Side-chain changes in a minibinder for holo-[acyl-carrier-protein] synthase

The target, holo-[acyl-carrier-protein] synthase: MIVGVGIDVVDVARFMATIERVPALRTRLFTPDERDLPDASLAARFAAKEAIAKALGAPPGMSWQDATVRRVVGAQPVVEMTGTVLARARELGVDRFHLSISHDAGIASAMVVAERD

The starting binder, 94 residues long: MIVLKSDSGITVEFYRDNGRIKAEMRSKDKKIEVKVEPISENDYILEVYVNGKLVKTISPENEDDGAIIDEFKDESPSSFTLVGLYLLDIVEKQ

This is the structural model for those sequences.
Amino acid sequence: MIVGVGIDVVDVARFMATIERVPALRTRLFTPDERDLPDASLAARFAAKEAIAKALGAPPGMSWQDATVRRVVGAQPVVEMTGTVLARARELGVDRFHLSISHDAGIASAMVVAERD
Amino acid sequence: MIVLKSDSGITVEFYRDNGRIKAEMRSKDKKIEVKVEPISENDYILEVYVNGKLVKTISPENEDDGAIIDEFKDESPSSFTLVGLYLLDIVEKQ
């Protein structure tokens, strides 16, 4: 059963210009391990975090570092949830996320489907 | 209308009122005002007050703040997320 869906689209160049000029945003959005990723990857991570939040009903108080995308070579990306994000997913009975990420034409996009069985 | 809430319980809301973009921040511990001042047809300054004291002027002519003003003018949900997080950073340092 689909609990929620989320989509987000990010202009990579503009996003990177913003976080380069305002370093505090990089710290608030990303874990230390994420912060060294290439520009397109960071923008895609932001898009994914936004899409996850939308799929969970965009509750106030969700921490951006509580949703992380993990990639294993040769596998689909997976969503790692902790803290505020995990708590919200449990409230909704969500036991599975599906994530798709794309980068093309200077745009990073992410789509998330939250499911309950 | 976009609403963010920090771990400290401060909220940020963006909305349009009579053709103007407004930013509203609320806190149980602090009186916060964000004044959006048009300086031309398509450009703005944001002034942040905490407990009646001006703590930050966000201006397009400031090299760092220009990126935030560009995001504010974009009005997309993702752009307001970035502006909101910047405003939270300013206020939480007070």

The binder's second helix lies against a hydrophobic patch formed by target Phe15, Leu25, Leu29 and Phe46, bordered by Arg28, Glu50 and Trp64. Its first helix meets target Arg14, Thr18, Arg21 and Val22, and its first strand reaches the target loop at Pro60 and Gly61.

Every structure and binding effect described here is computed, not measured. Each candidate is made from and compared with the template, meaning the best design so far, and all mutations are in the binder.

Q: With Asp74Glu, Ser78Arg and Leu82Trp, is the binder predicted to attach better?

A: No, less well. In the template, Asp74 pairs with target Arg14, Ser78 hydrogen-bonds to target Asp8, and Leu82 sits in the hydrophobic patch. The candidate cannot be placed reliably, so its contacts are unknown, though the larger side chains may crowd the site.

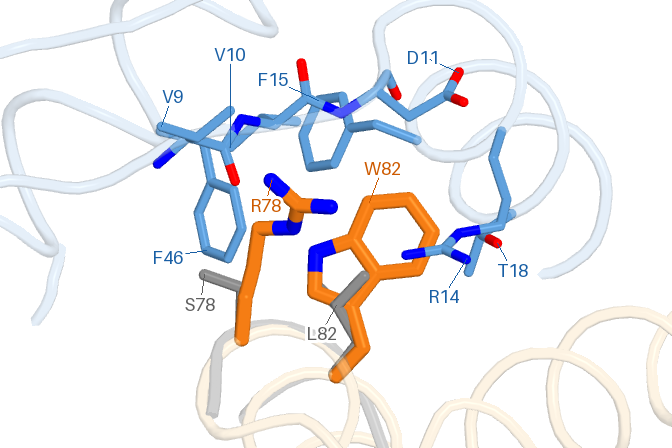
Ser78Arg and Leu82Trp overlaid on the template's pose near target Val9, Phe15 and Phe46, with old side chains gray, new ones orange and target residues blue. Here and below, any dashes link polar atoms that lie close in one sampled model; the text follows the consensus of the predictions, so the two can differ.

Q: Do Lys5Glu and Pro77Asp sacrifice predicted binding strength?

A: No, predicted strength improves, and both enter the template. Binder Pro77 has no steady partner, whereas Asp77 forms a salt bridge with target Lys54. Binder position 5 keeps target Pro60 but loses Gly61. The new charge pair is a plausible cause, although this candidate does not separate the mutations.

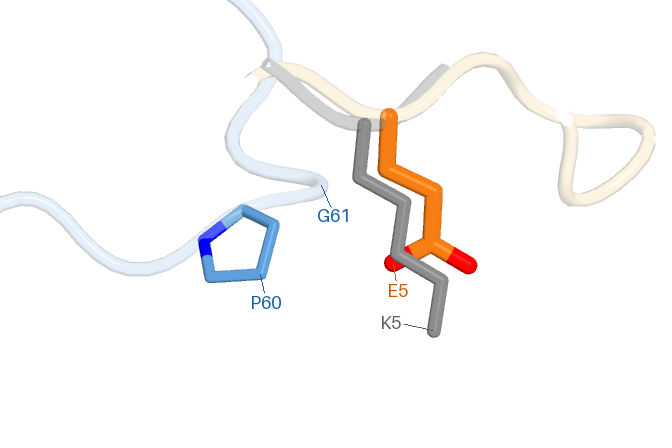
Lys5Glu beside target Pro60 and Gly61.

Q: Do Glu5His and Thr81Arg tend to improve or spoil modelled binding?

A: They tend to spoil it. Binder His5 touches target Pro60 and Gly61. Binder Arg81 trades threonine's hydrogen bond to target Glu50 for a salt bridge and stops touching target Phe46. Binder Asp89 gains a bridge to target Arg28, but the bridge to target Lys54 disappears. A long, positive side chain may fit poorly here.

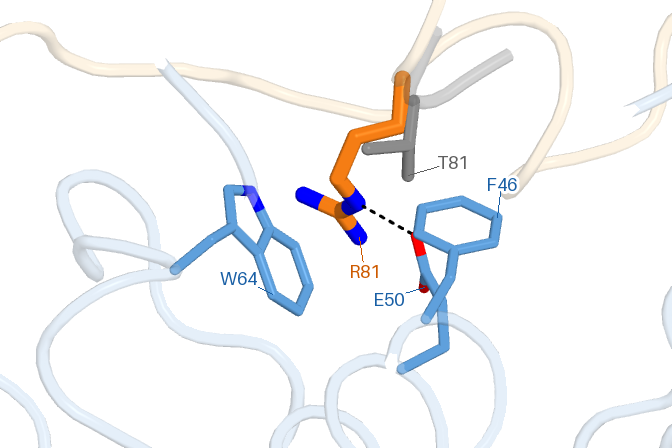
Thr81Arg among target Phe46, Glu50 and Trp64.

Q: Is predicted binding worse or better with Leu4Lys and Asp89Pro?

A: Far worse. The template's Leu4 only grazes target Pro60 and Trp64, as its Asp89 does target Ala24 and Arg28, and no dependable placement emerges for the candidate. The damage may be to the binder's fold, since proline disrupts helices and lysine is a poor substitute for a hydrophobic strand residue.

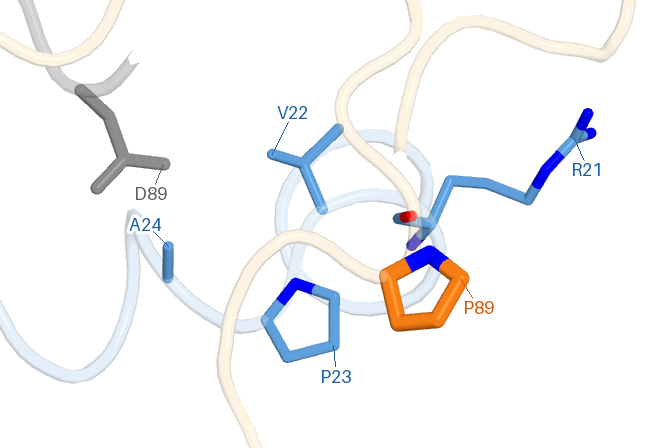
Asp89Pro overlaid on the template's pose near target Val22, Pro23 and Ala24.

Q: Up, down or flat: how does Asp74Ser affect computed binding?

A: Up, and Ser74 joins the template. The aspartate forms a salt bridge with target Arg14, which serine hardly reaches, so the contacts do not explain the gain. Binder Glu71 also engages that arginine, perhaps making another acid unnecessary.

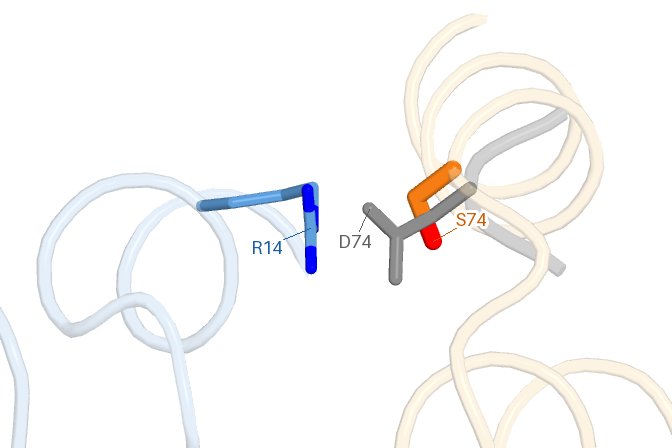
Asp74Ser beside target Arg14.

Q: Are Val3Met, Ala67Glu and Tyr86Val together predicted to be affinity-enhancing, affinity-reducing or affinity-neutral?

A: Affinity-reducing. Binder position 3 stays against target Pro60, position 67 adds target Ala17 to Arg21, and position 86 adds target Leu25 to Val22. Meanwhile binder Leu82 exchanges target Leu25 for Thr18, which may mean it sits less well in the patch.

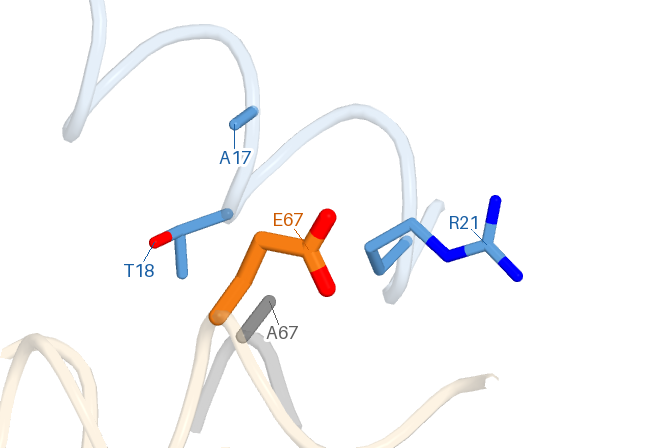
Ala67Glu near target Ala17, Thr18 and Arg21.

Q: After Asp64Glu and Leu82Phe, is the binder expected to attach better?

A: No, far less well. Binder Glu64 rests on target Val22, which the aspartate only brushes. Binder Phe82 keeps leucine's partners and adds target Thr18 and Leu29. Polar contacts appear elsewhere, but binder Glu71 and Thr81 lose their packing against target Arg14 and Glu50, respectively. The ring may be bulky enough to unsettle its neighbours.

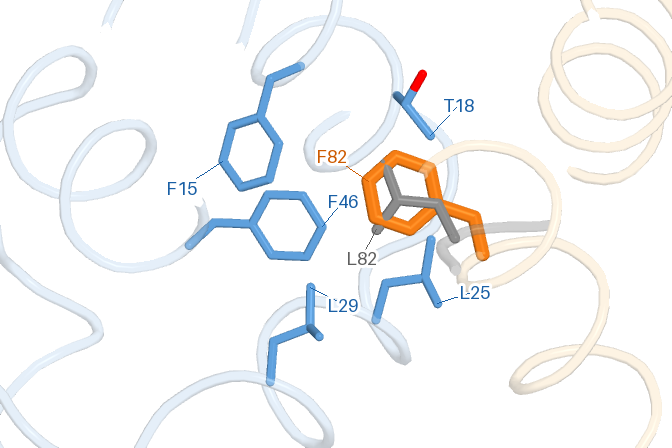
Leu82Phe among target Phe15, Leu25, Leu29 and Phe46.

Q: Do Glu5Ile, Ser76Met and Asp77Glu cost any predicted strength?

A: No, it is roughly preserved, and the template stays. Binder Ile5 keeps only target Pro60, while Met76 gains a contact with target Val9 that serine lacks. Binder Glu77 still pairs with target Lys54 but approaches the like charge of target Asp8. Gains and costs may cancel.

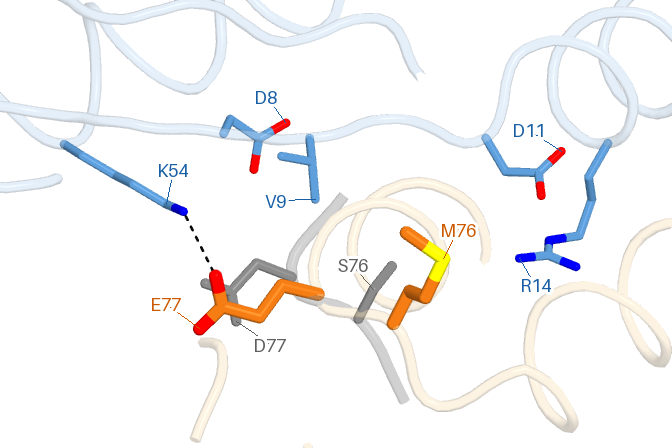
Asp77Glu and Ser76Met near target Asp8, Val9 and Lys54.

Q: Would Leu85Glu and Tyr86Phe tend to improve or spoil computed binding?

A: They tend to improve it, and both are carried forward. Binder Leu85 lies against target Leu25, Arg28, Leu29 and Trp64. Glutamate instead makes a salt bridge and a backbone hydrogen bond with that arginine and hydrogen-bonds to the tryptophan. Binder Asp89 also pairs with the arginine, while position 86 keeps target Val22. This edge of the patch seems to suit an acid, though neither mutation is tested alone.

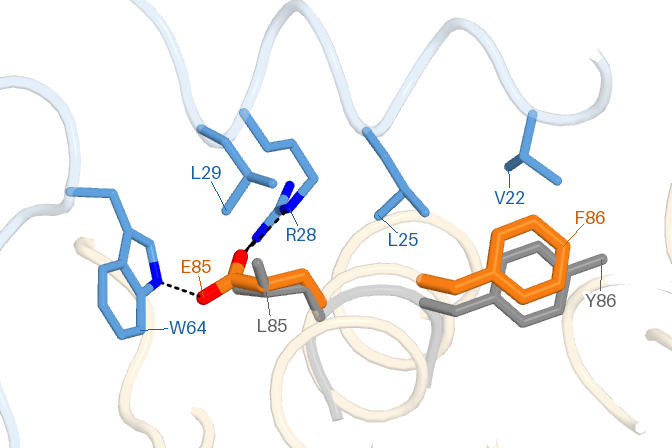
Leu85Glu and Tyr86Phe with target Val22, Arg28 and Trp64.

Q: Is modelled binding worse or better with Glu5Lys?

A: Neither; it is about the same, and the template keeps Glu5. Lysine touches target Gly61 as well as Pro60, to little effect. This indifference suggests that Pro77Asp drives the earlier gain it shares with Lys5Glu.

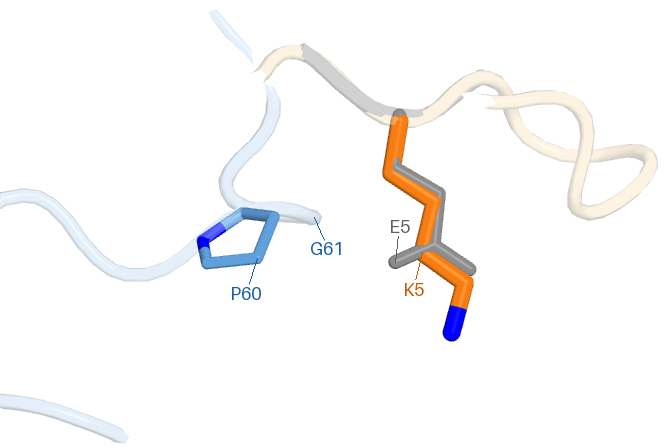
Glu5Lys beside target Pro60 and Gly61.

Q: Does predicted binding go up, go down or stay flat with Glu5Lys, Glu47Lys and Phe86Tyr?

A: Up, and all three enter the template. Binder Lys5 again adds target Gly61, position 86 stays on target Val22, and position 47 has no stable target contact either way. Binder Asn62 and Asp64 gain backbone hydrogen bonds to target Arg21. The benefit may be indirect and cannot be assigned to one mutation.

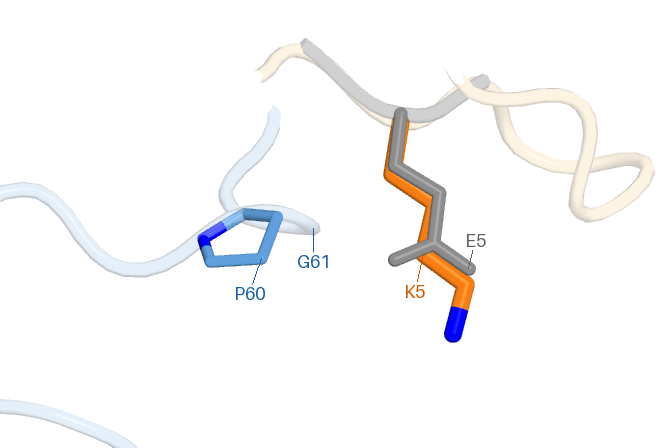
Glu5Lys in this candidate, with target Pro60 and Gly61.

Q: How are Lys5Asn and Leu82Met categorised for predicted affinity: enhancing, reducing or neutral?

A: Reducing. Binder Asn5 keeps the same loop contacts, and Met82 adds target Leu29 to leucine's partners. However, binder Ser78 loses its hydrogen bond to the backbone of target Val9. As with phenylalanine, a wider reach at position 82 may disturb the fit nearby.

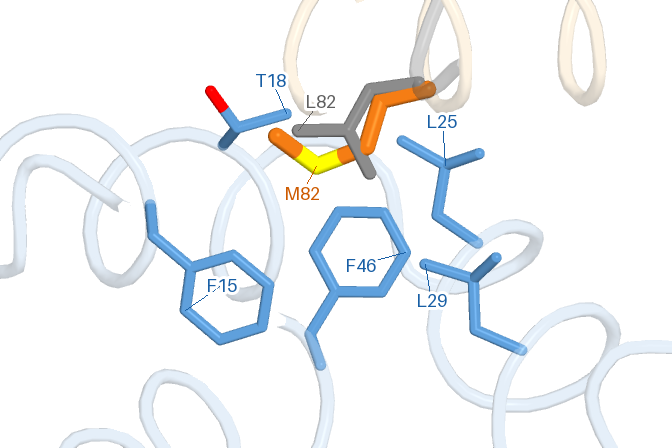
Leu82Met among target Phe15, Leu25, Leu29 and Phe46.

Q: With Ser78Asn, does the binder attach better in the model?

A: No, less well. Asparagine keeps serine's contacts with target Val9 and Phe46 and adds a hydrogen bond to target Asp8, but leaves target Glu50. Next door, binder Asp77 loses its bridge to target Lys54, suggesting that the larger side chain is accommodated at a neighbour's expense.

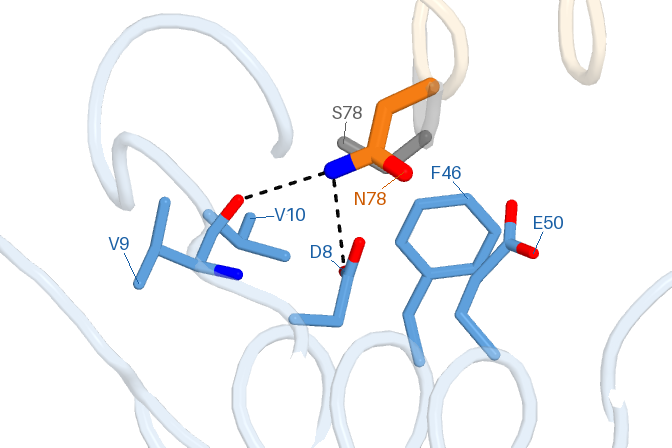
Ser78Asn near target Asp8, Val9, Phe46 and Glu50.

Q: Do Ser74Asp and Glu85Leu sacrifice computed binding strength?

A: Yes, a great deal. Binder Asp74 regains its bridge to target Arg14, while Leu85 gives up the polar bonds to target Arg28 and Trp64 for contact with target Leu25 and Leu29. Binder Asn62 and Asp64 also release target Arg21. The result agrees with the earlier candidates that favor Ser74 and Glu85.

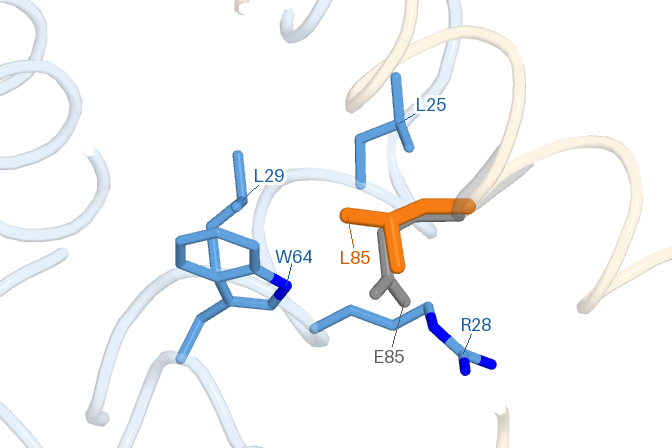
Glu85Leu among target Leu25, Arg28, Leu29 and Trp64.

Q: Are Asp64Trp, Gly66Tyr and Glu92Asp expected to improve or spoil binding?

A: To spoil it badly. Both new rings lean on target Arg21, and the tyrosine hydrogen-bonds to it where glycine scarcely makes contact. But the backbone bonds from binder positions 62 and 64 to that arginine vanish, and the rings may be poor replacements. Binder position 92 keeps its bridge to target Arg28.

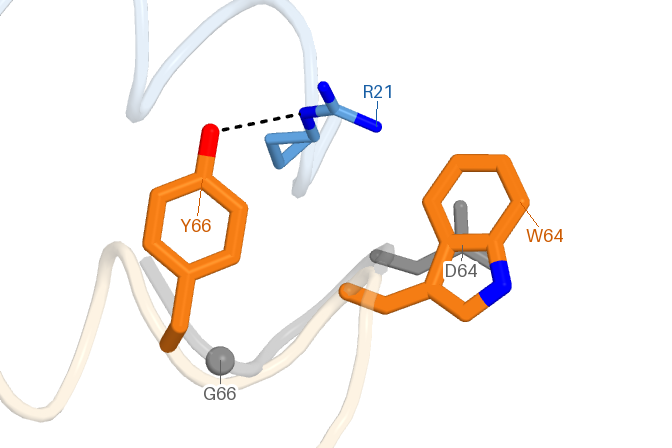
Asp64Trp and Gly66Tyr around target Arg21.

Q: Is predicted binding worse or better with Asp65Ile, Ala67Tyr and Asp77Trp?

A: Far worse. Binder position 65 loses its faint touch on target Val22, and Tyr67 adds target Ala17. Binder Trp77 lies against target Lys54 and Ala58 and hydrogen-bonds to target Glu50, but cannot form the salt bridge. That loss, along with lost hydrogen bonds to target Arg21 and Val9, may outweigh the added packing.

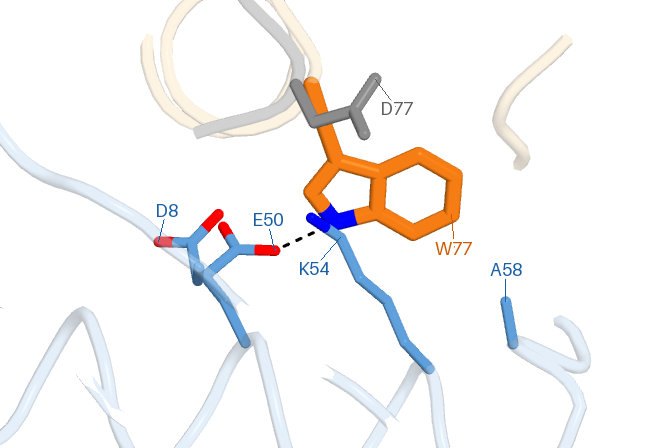
Asp77Trp near target Glu50, Lys54 and Ala58.

The best design overall is the template formed by Glu5Lys, Glu47Lys and Phe86Tyr. It is predicted to bind far better than the start, with a confidently modelled interface, and its net mutations are Glu47Lys, Asp74Ser, Pro77Asp and Leu85Glu.

Its sequence: MIVLKSDSGITVEFYRDNGRIKAEMRSKDKKIEVKVEPISENDYILKVYVNGKLVKTISPENEDDGAIIDEFKSESDSSFTLVGEYLLDIVEKQ

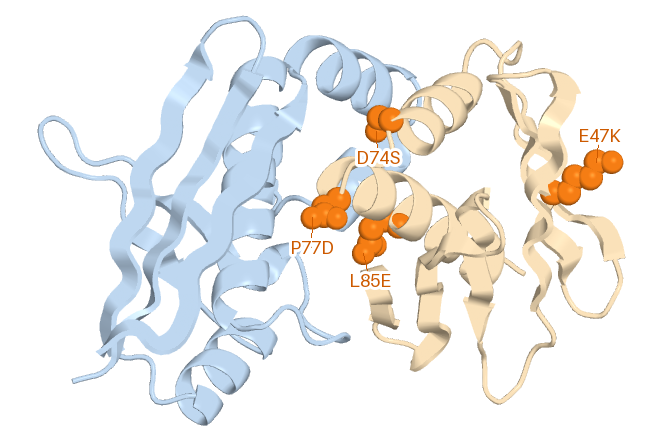
The whole final complex, with the target pale blue, the binder pale orange and side chains that differ from the start as orange spheres.

The predictions favor a second helix with a compact centre and acidic flanks. At the centre, binder Leu82 fills the hydrophobic patch, while small, polar Ser78 and Thr81 hydrogen-bond to the target's Val9 backbone and Glu50, respectively. On the flanks, an acid at binder position 77 meets target Lys54, and binder Glu85, Asp89 and Glu92 gather around target Arg28.

In and just before the first helix, they favor serine at 74, glutamate at 71 facing target Arg14, and backbone hydrogen bonds to target Arg21. Binder position 5 accepts either charge, and either tyrosine or phenylalanine at 86 covers target Val22. They disfavor candidates with larger side chains at 78, 81 or 82, bulky rings at 64, 66, 67 or 77, or proline at 89, although among these only Ser78Asn is tested alone.